Mutating a nanobody against a DUF3562 protein

The target is a DUF3562 domain-containing protein from Micrococcales.

Target sequence: MSLEEELKAVAKVVDRLAERFPHIPRASIERAVLDEHTALDGSPIRDFVPVLVERGARGRLRGHAASGDA

Starting nanobody, numbered sequentially along the chain: QVQLVESGGGLVQAGGSLRLSCAASGSISNIIAMGWYRQAPGKQRELVAAIFRGGRTNYADSVKGRFTISRDNAKNTVYLQMNSLKPGDTAVYYCNLVPFEGGGLNDYWGQGTQVTVSS

All structures and binding effects here are computed, not measured, and may be mistaken.

1. What does p.Arg53Asn/p.Glu101Leu do to the starting nanobody? The design scores far below this parent sequence, and cannot be placed reliably on the target. In the parent, Arg53 of CDR2 lies against target Leu34, forms a salt bridge with Asp35 and hydrogen-bonds to Thr38, while Glu101 of CDR3 only grazes target Glu30. Short, neutral asparagine cannot make that salt bridge, although either mutation could be responsible.

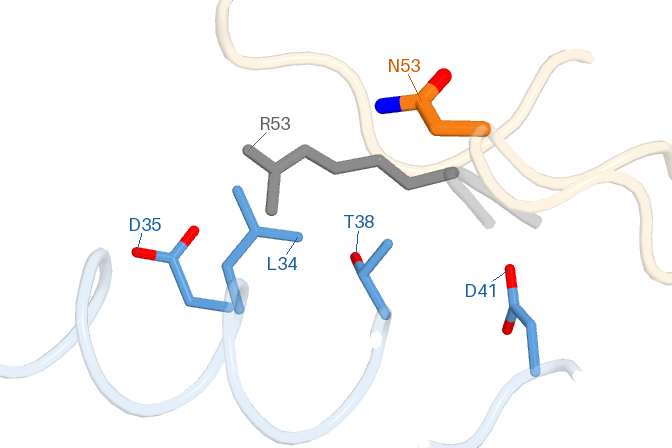
p.Arg53Asn near target Leu34, Asp35, Thr38 and Asp41, with the old side chain gray, the new one orange and target residues blue. These views use one predicted model apiece and draw its polar contacts as dashes; the text goes by what most predictions agree on, which may be fewer bonds.

2. How does p.Arg53Lys/p.Arg56Ser compare? The modelled interface deteriorates sharply, leaving the binding position uncertain. Lysine keeps the charge at 53 but has fewer hydrogen-bond donors. Serine replaces a CDR2 arginine that rests against target Asp41 and Arg46 and hydrogen-bonds to the Ser43 backbone. This pair cannot separate the two effects.

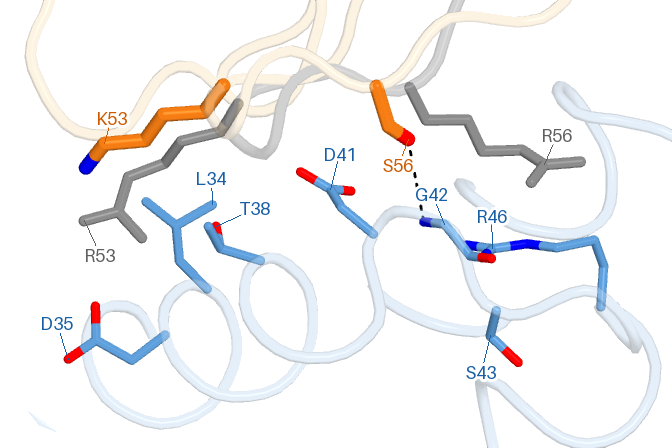
p.Arg53Lys and p.Arg56Ser with target Leu34, Asp35, Thr38, Asp41, Ser43 and Arg46.

3. What follows from p.Ala50Leu/p.Gly103Ala? The design ranks far worse, with no dependable placement. In the parent, Ala50 of CDR2 just brushes target Leu3, and Gly103 of CDR3 brushes target Arg26 and Glu30. Such light contacts do not explain the drop; crowding or a stiffer CDR3 might.

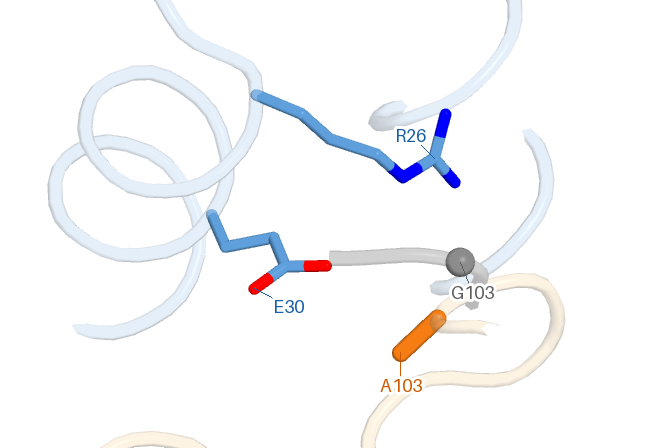
p.Gly103Ala beside target Arg26 and Glu30.

4. What about p.Arg56Ser alone? Predicted binding is greatly reduced, and the arrangement of the complex is unresolved. Serine removes a positive charge close to target Arg46, but is probably too short to cover the target loop or reach the Ser43 backbone. Those contacts seem to outweigh any repulsion, and this mutation could by itself account for design 2.

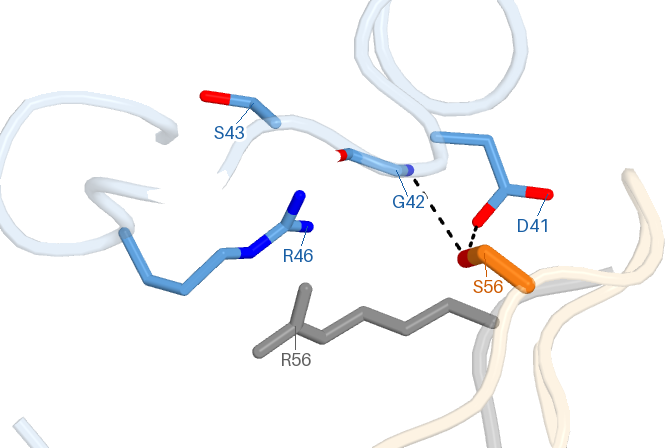
p.Arg56Ser beside target Asp41, Gly42, Ser43 and Arg46.

5. What is the effect of p.Leu105Gln in CDR3? It scores far below the parent sequence and yields no trustworthy complex. Leu105 sits against target Leu7 and Ala11, a nonpolar patch on a helix. Glutamine is similar in size, but its amide would find no side-chain hydrogen-bond partner there, which suggests that this position needs a hydrophobic residue.

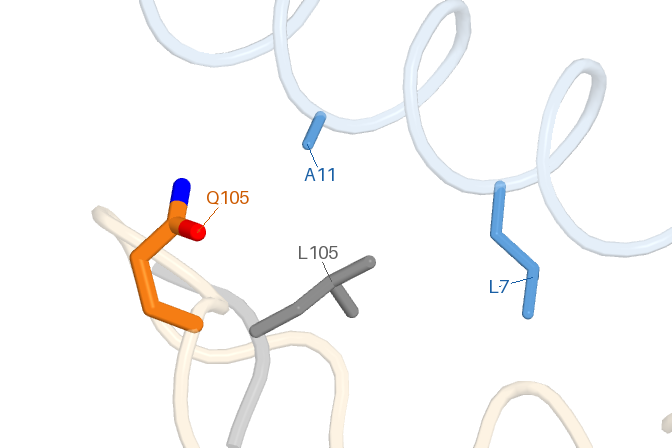
p.Leu105Gln laid onto the parent's pose, with target Leu7 and Ala11.

6. Where does p.Ile32His/p.Phe100Pro/p.Gly104Met rank? Far worse, with its orientation on the target in doubt. In the parent, Ile32 of CDR1 meets target Leu7, Leu34 and His37. In CDR3, Phe100 covers target Val10, Val14 and Glu30, and Gly104 skims Arg26 and Glu30. Added polarity, a lost aromatic ring and a less flexible loop could each contribute.

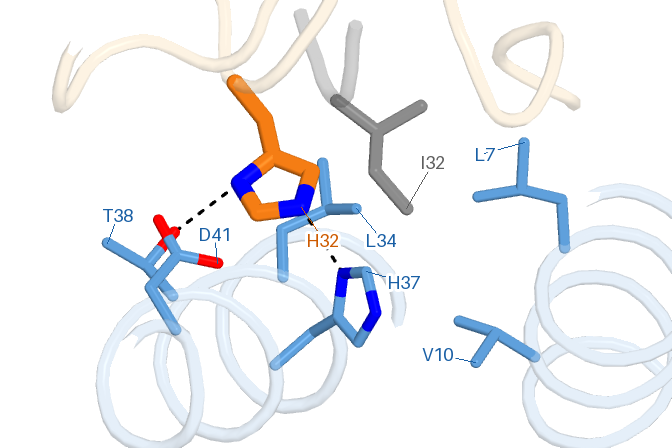
p.Ile32His among target Leu7, Val10, Leu34, His37, Thr38 and Asp41.

7. How does CDR2 respond to p.Arg53Tyr/p.Gly54His? The modelled interface deteriorates severely, and no placement is convincing. Tyrosine cannot reproduce the salt bridge to target Asp35. Gly54 makes a backbone hydrogen bond to target Asp41, and a histidine ring may obstruct that close approach. Neither effect is isolated.

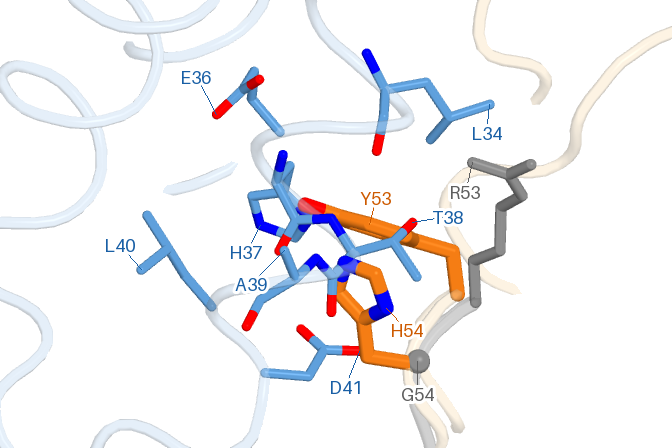
p.Arg53Tyr and p.Gly54His laid onto the parent's pose, with target Leu34, His37, Thr38 and Asp41.

8. What happens with p.Glu101Arg/p.Gly102His? The design ranks worse. Arg101, like the glutamate before it, only grazes target Glu30, so reversing the charge gains no salt bridge. Gly102 makes backbone hydrogen bonds to target Arg26 and Glu30, whereas His102 holds no stable contact. Binder Arg56 also loses its bond to target Ser43. These losses apparently outweigh a new hydrogen bond from binder Asn30 to target Glu30 and new packing of binder Val98 against target Leu7.

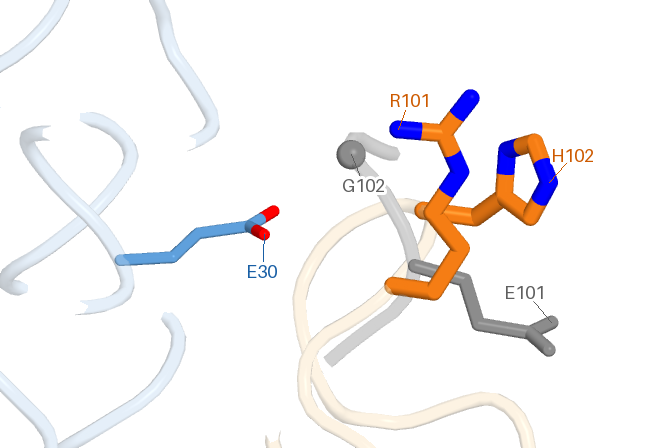
p.Glu101Arg and p.Gly102His near target Glu30, with the old binder laid onto the new pose.

9. How does p.Ile32Val/p.Gly54Val fare? Predicted binding is much reduced, and the nanobody finds no well-defined position. Valine at 32 stays hydrophobic but has less reach toward target Leu7, Leu34 and His37. At 54, its branched side chain may distort the backbone that bonds to target Asp41. Either could matter.

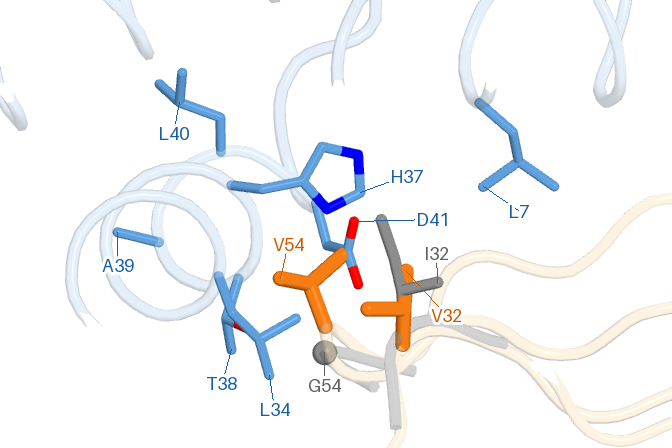
p.Ile32Val and p.Gly54Val laid onto the parent's pose, with target Leu7, Leu34, His37 and Asp41.

10. What comes of p.Asn30Thr/p.Phe52Val/p.Phe100Pro? It scores below the parent sequence, and the nanobody shifts. In CDR1, Asn30 hydrogen-bonds to target Arg31 and leans on Leu34; threonine hardly reaches either. In CDR2, Phe52 spans target Leu3, Leu7 and His37; valine keeps only Leu3. Pro100 has no lasting contact. Binder Ala33 now meets target Leu7, and binder Arg56 forms salt bridges with target Glu6 and Asp41. However, Ile32 leaves target Leu7, and Gly54 and Gly55 lose their backbone bonds to target Asp41. The new charge pairs seem insufficient compensation.

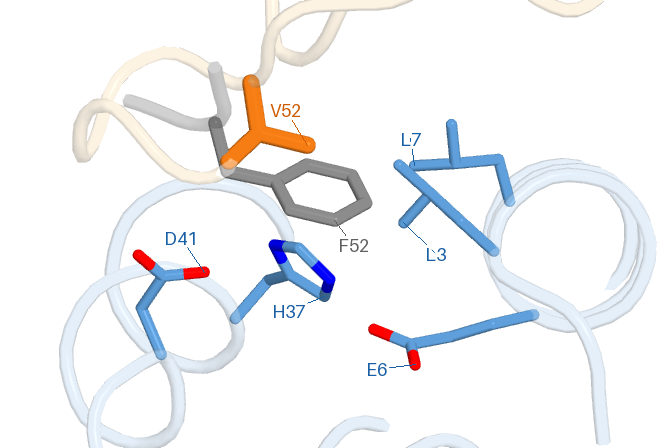
p.Phe52Val with target Leu3, Glu6, Leu7, His37 and Asp41.

11. What does p.Gly54Asn do by itself? The design ranks far worse, without a credible binding position. Asparagine could in principle hydrogen-bond to target Asp41, but Gly54 already does so through its backbone. Together with designs 7 and 9, this suggests that the turn needs glycine's small size or conformational freedom.

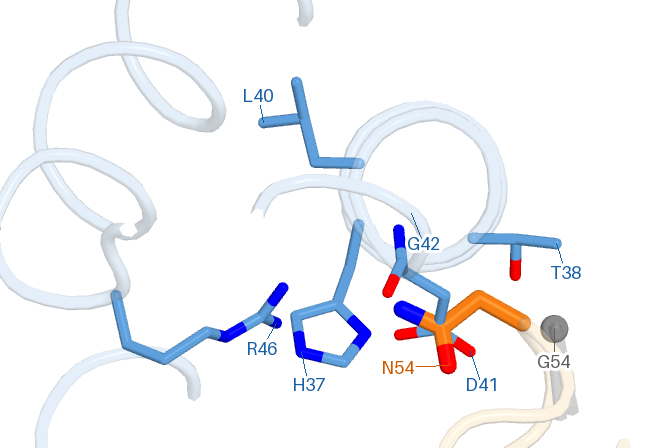
p.Gly54Asn laid onto the parent's pose, with target His37, Thr38, Leu40, Asp41, Gly42 and Arg46.

12. How does p.Pro99Ala/p.Leu105Met/p.Asp107Ser in CDR3 compare? The modelled interface improves, and this design becomes the parent sequence. Met105 retains leucine's contacts with target Leu7 and Ala11, consistent with the hydrophobic preference suggested by design 5. Positions 99 and 107 make no persistent contact before or after, while binder Arg53 gains packing against target Thr38. The loop may settle more comfortably, but no single mutation can be credited.

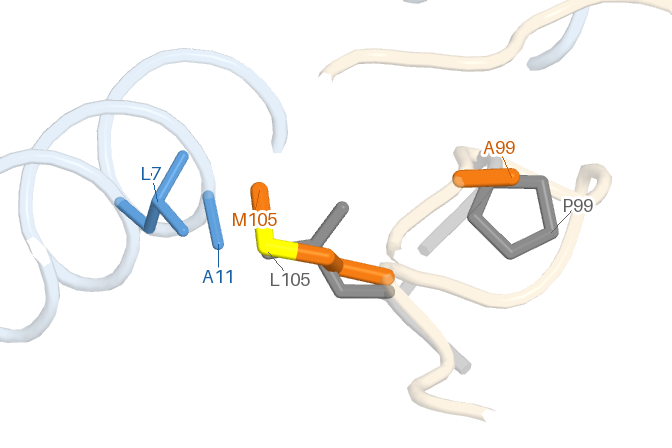
p.Leu105Met and p.Pro99Ala with target Leu7 and Ala11.

13. What does p.Ile32Arg/p.Gly104Pro do to this parent? Predicted binding is strongly reduced, and the placement becomes unreliable. Here Ile32 rests against target Leu34, and the Gly104 backbone hydrogen-bonds to target Glu30. Arginine brings charge to a nonpolar contact, and proline lacks a backbone NH to donate. Both are plausible causes.

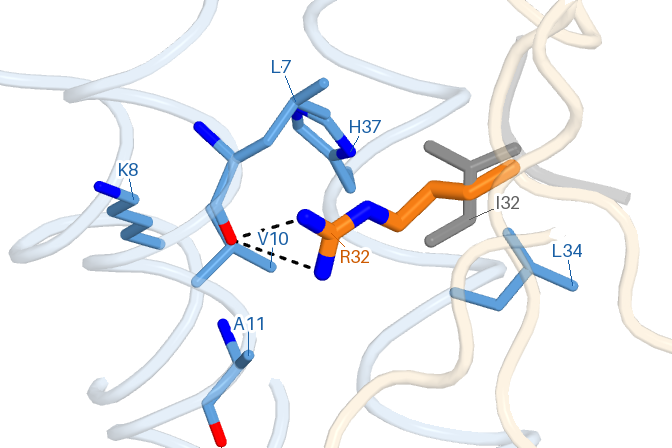
p.Ile32Arg among target Leu7, Lys8, Val10, Ala11, Leu34 and His37.

14. What is the effect of p.Ala33Thr in CDR1? It scores above the parent sequence and is carried forward. Ala33 has no consistent contact, whereas threonine lightly touches target Leu3 and Leu7. Binder Phe52 gains packing against target Glu6 and Asp41, and binder Arg56 gains a hydrogen bond to the Asp41 backbone. The slightly larger side chain may fill a gap and help seat CDR2.

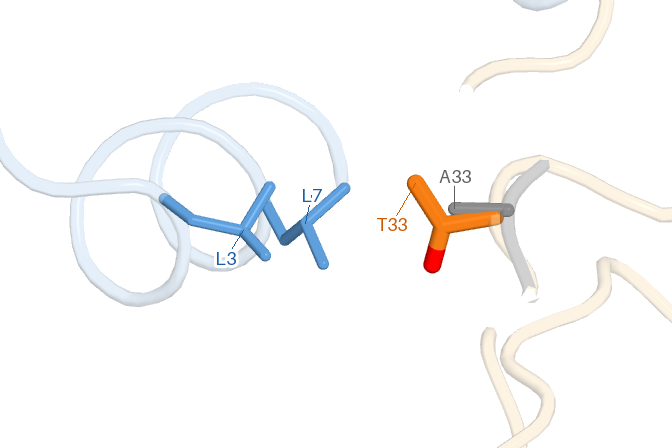
p.Ala33Thr beside target Leu3 and Leu7.

15. Where does p.Asn58Glu/p.Glu101Ala rank? Better, so both mutations join the parent sequence. In CDR2, Asn58 grazes target Leu3, while Glu58 lies near the like charge of target Glu6. Position 101 still only brushes target Glu30. Binder Phe52 loses its Glu6 contact, and Arg56 its bond to the Asp41 backbone. The contacts do not explain the gain. Removing negative charge near target Glu30 might help, but is not tested alone.

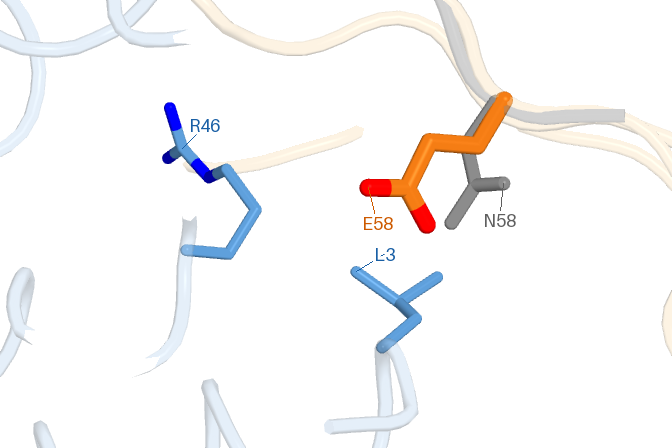
p.Asn58Glu with target Leu3 and Arg46.

16. What happens with p.Ile31Val/p.Gly54Ser/p.Phe100Tyr? The design scores far below the parent sequence. Position 31 in CDR1 barely reaches target Leu34 either way. Ser54 keeps the backbone bond to target Asp41 and adds packing and a side-chain hydrogen bond, but neighboring Gly55 loses its own bond. Tyr100 keeps phenylalanine's contacts with target Val14, Glu30 and Leu34 but loses Val33. Binder Phe52 leaves target His37, and binder Glu58 moves away from target Glu6. A disturbed CDR2 turn would fit the other mutations at 54, although tyrosine may also contribute.

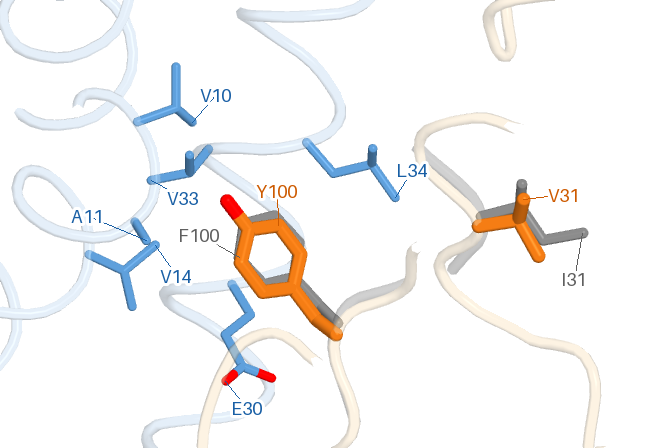
p.Phe100Tyr and p.Ile31Val with target Val10, Ala11, Val14, Glu30, Val33 and Leu34.

Design 15 is the best overall. It carries p.Ala33Thr/p.Asn58Glu/p.Pro99Ala/p.Glu101Ala/p.Leu105Met/p.Asp107Ser, ranks far better than the starting nanobody and has a confidently predicted interface.

Final sequence: QVQLVESGGGLVQAGGSLRLSCAASGSISNIITMGWYRQAPGKQRELVAAIFRGGRTEYADSVKGRFTISRDNAKNTVYLQMNSLKPGDTAVYYCNLVAFAGGGMNSYWGQGTQVTVSS

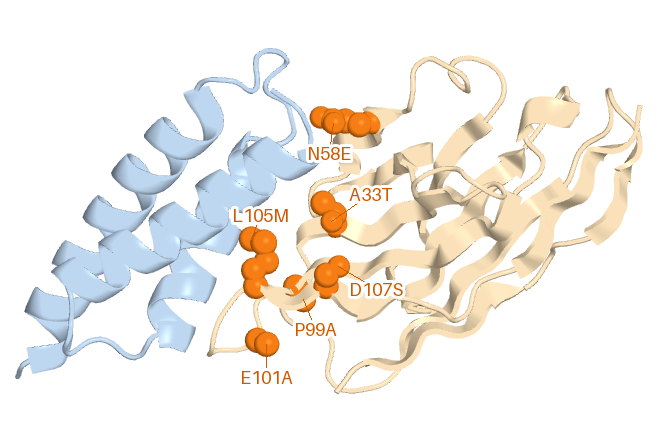
The final complex, with the target pale blue, the nanobody pale orange and side chains that differ from the start as orange spheres.

The predictions favor hydrophobic cover for the target's helices. Binder Phe100 lies over target Val14, Glu30, Val33 and Leu34, and Met105 over Leu7, Val10 and Ala11. Binder Phe52 meets target Leu3, His37 and Asp41, supported by framework Leu47 against Leu3 and Val98 against Leu7. Threonine is preferred to alanine at binder position 33.

The favored polar contacts rely heavily on backbone: binder Gly54 and Gly55 bond to target Asp41, and Gly102 and Gly104 to target Glu30. Binder Arg56 supplies a long side chain that reaches the target's Ser43 backbone. Binder Arg53 lies along target Leu34 and Thr38, although its initial salt bridge is absent from the final model.

The clearest things to avoid, according to the predictions, are a side chain at binder position 54, a short replacement for Arg56 and a polar residue at 105. Replacing Ile32, Phe52, Arg53, Phe100 or the CDR3 glycines also looks unfavorable, but those mutations are seen only in combinations.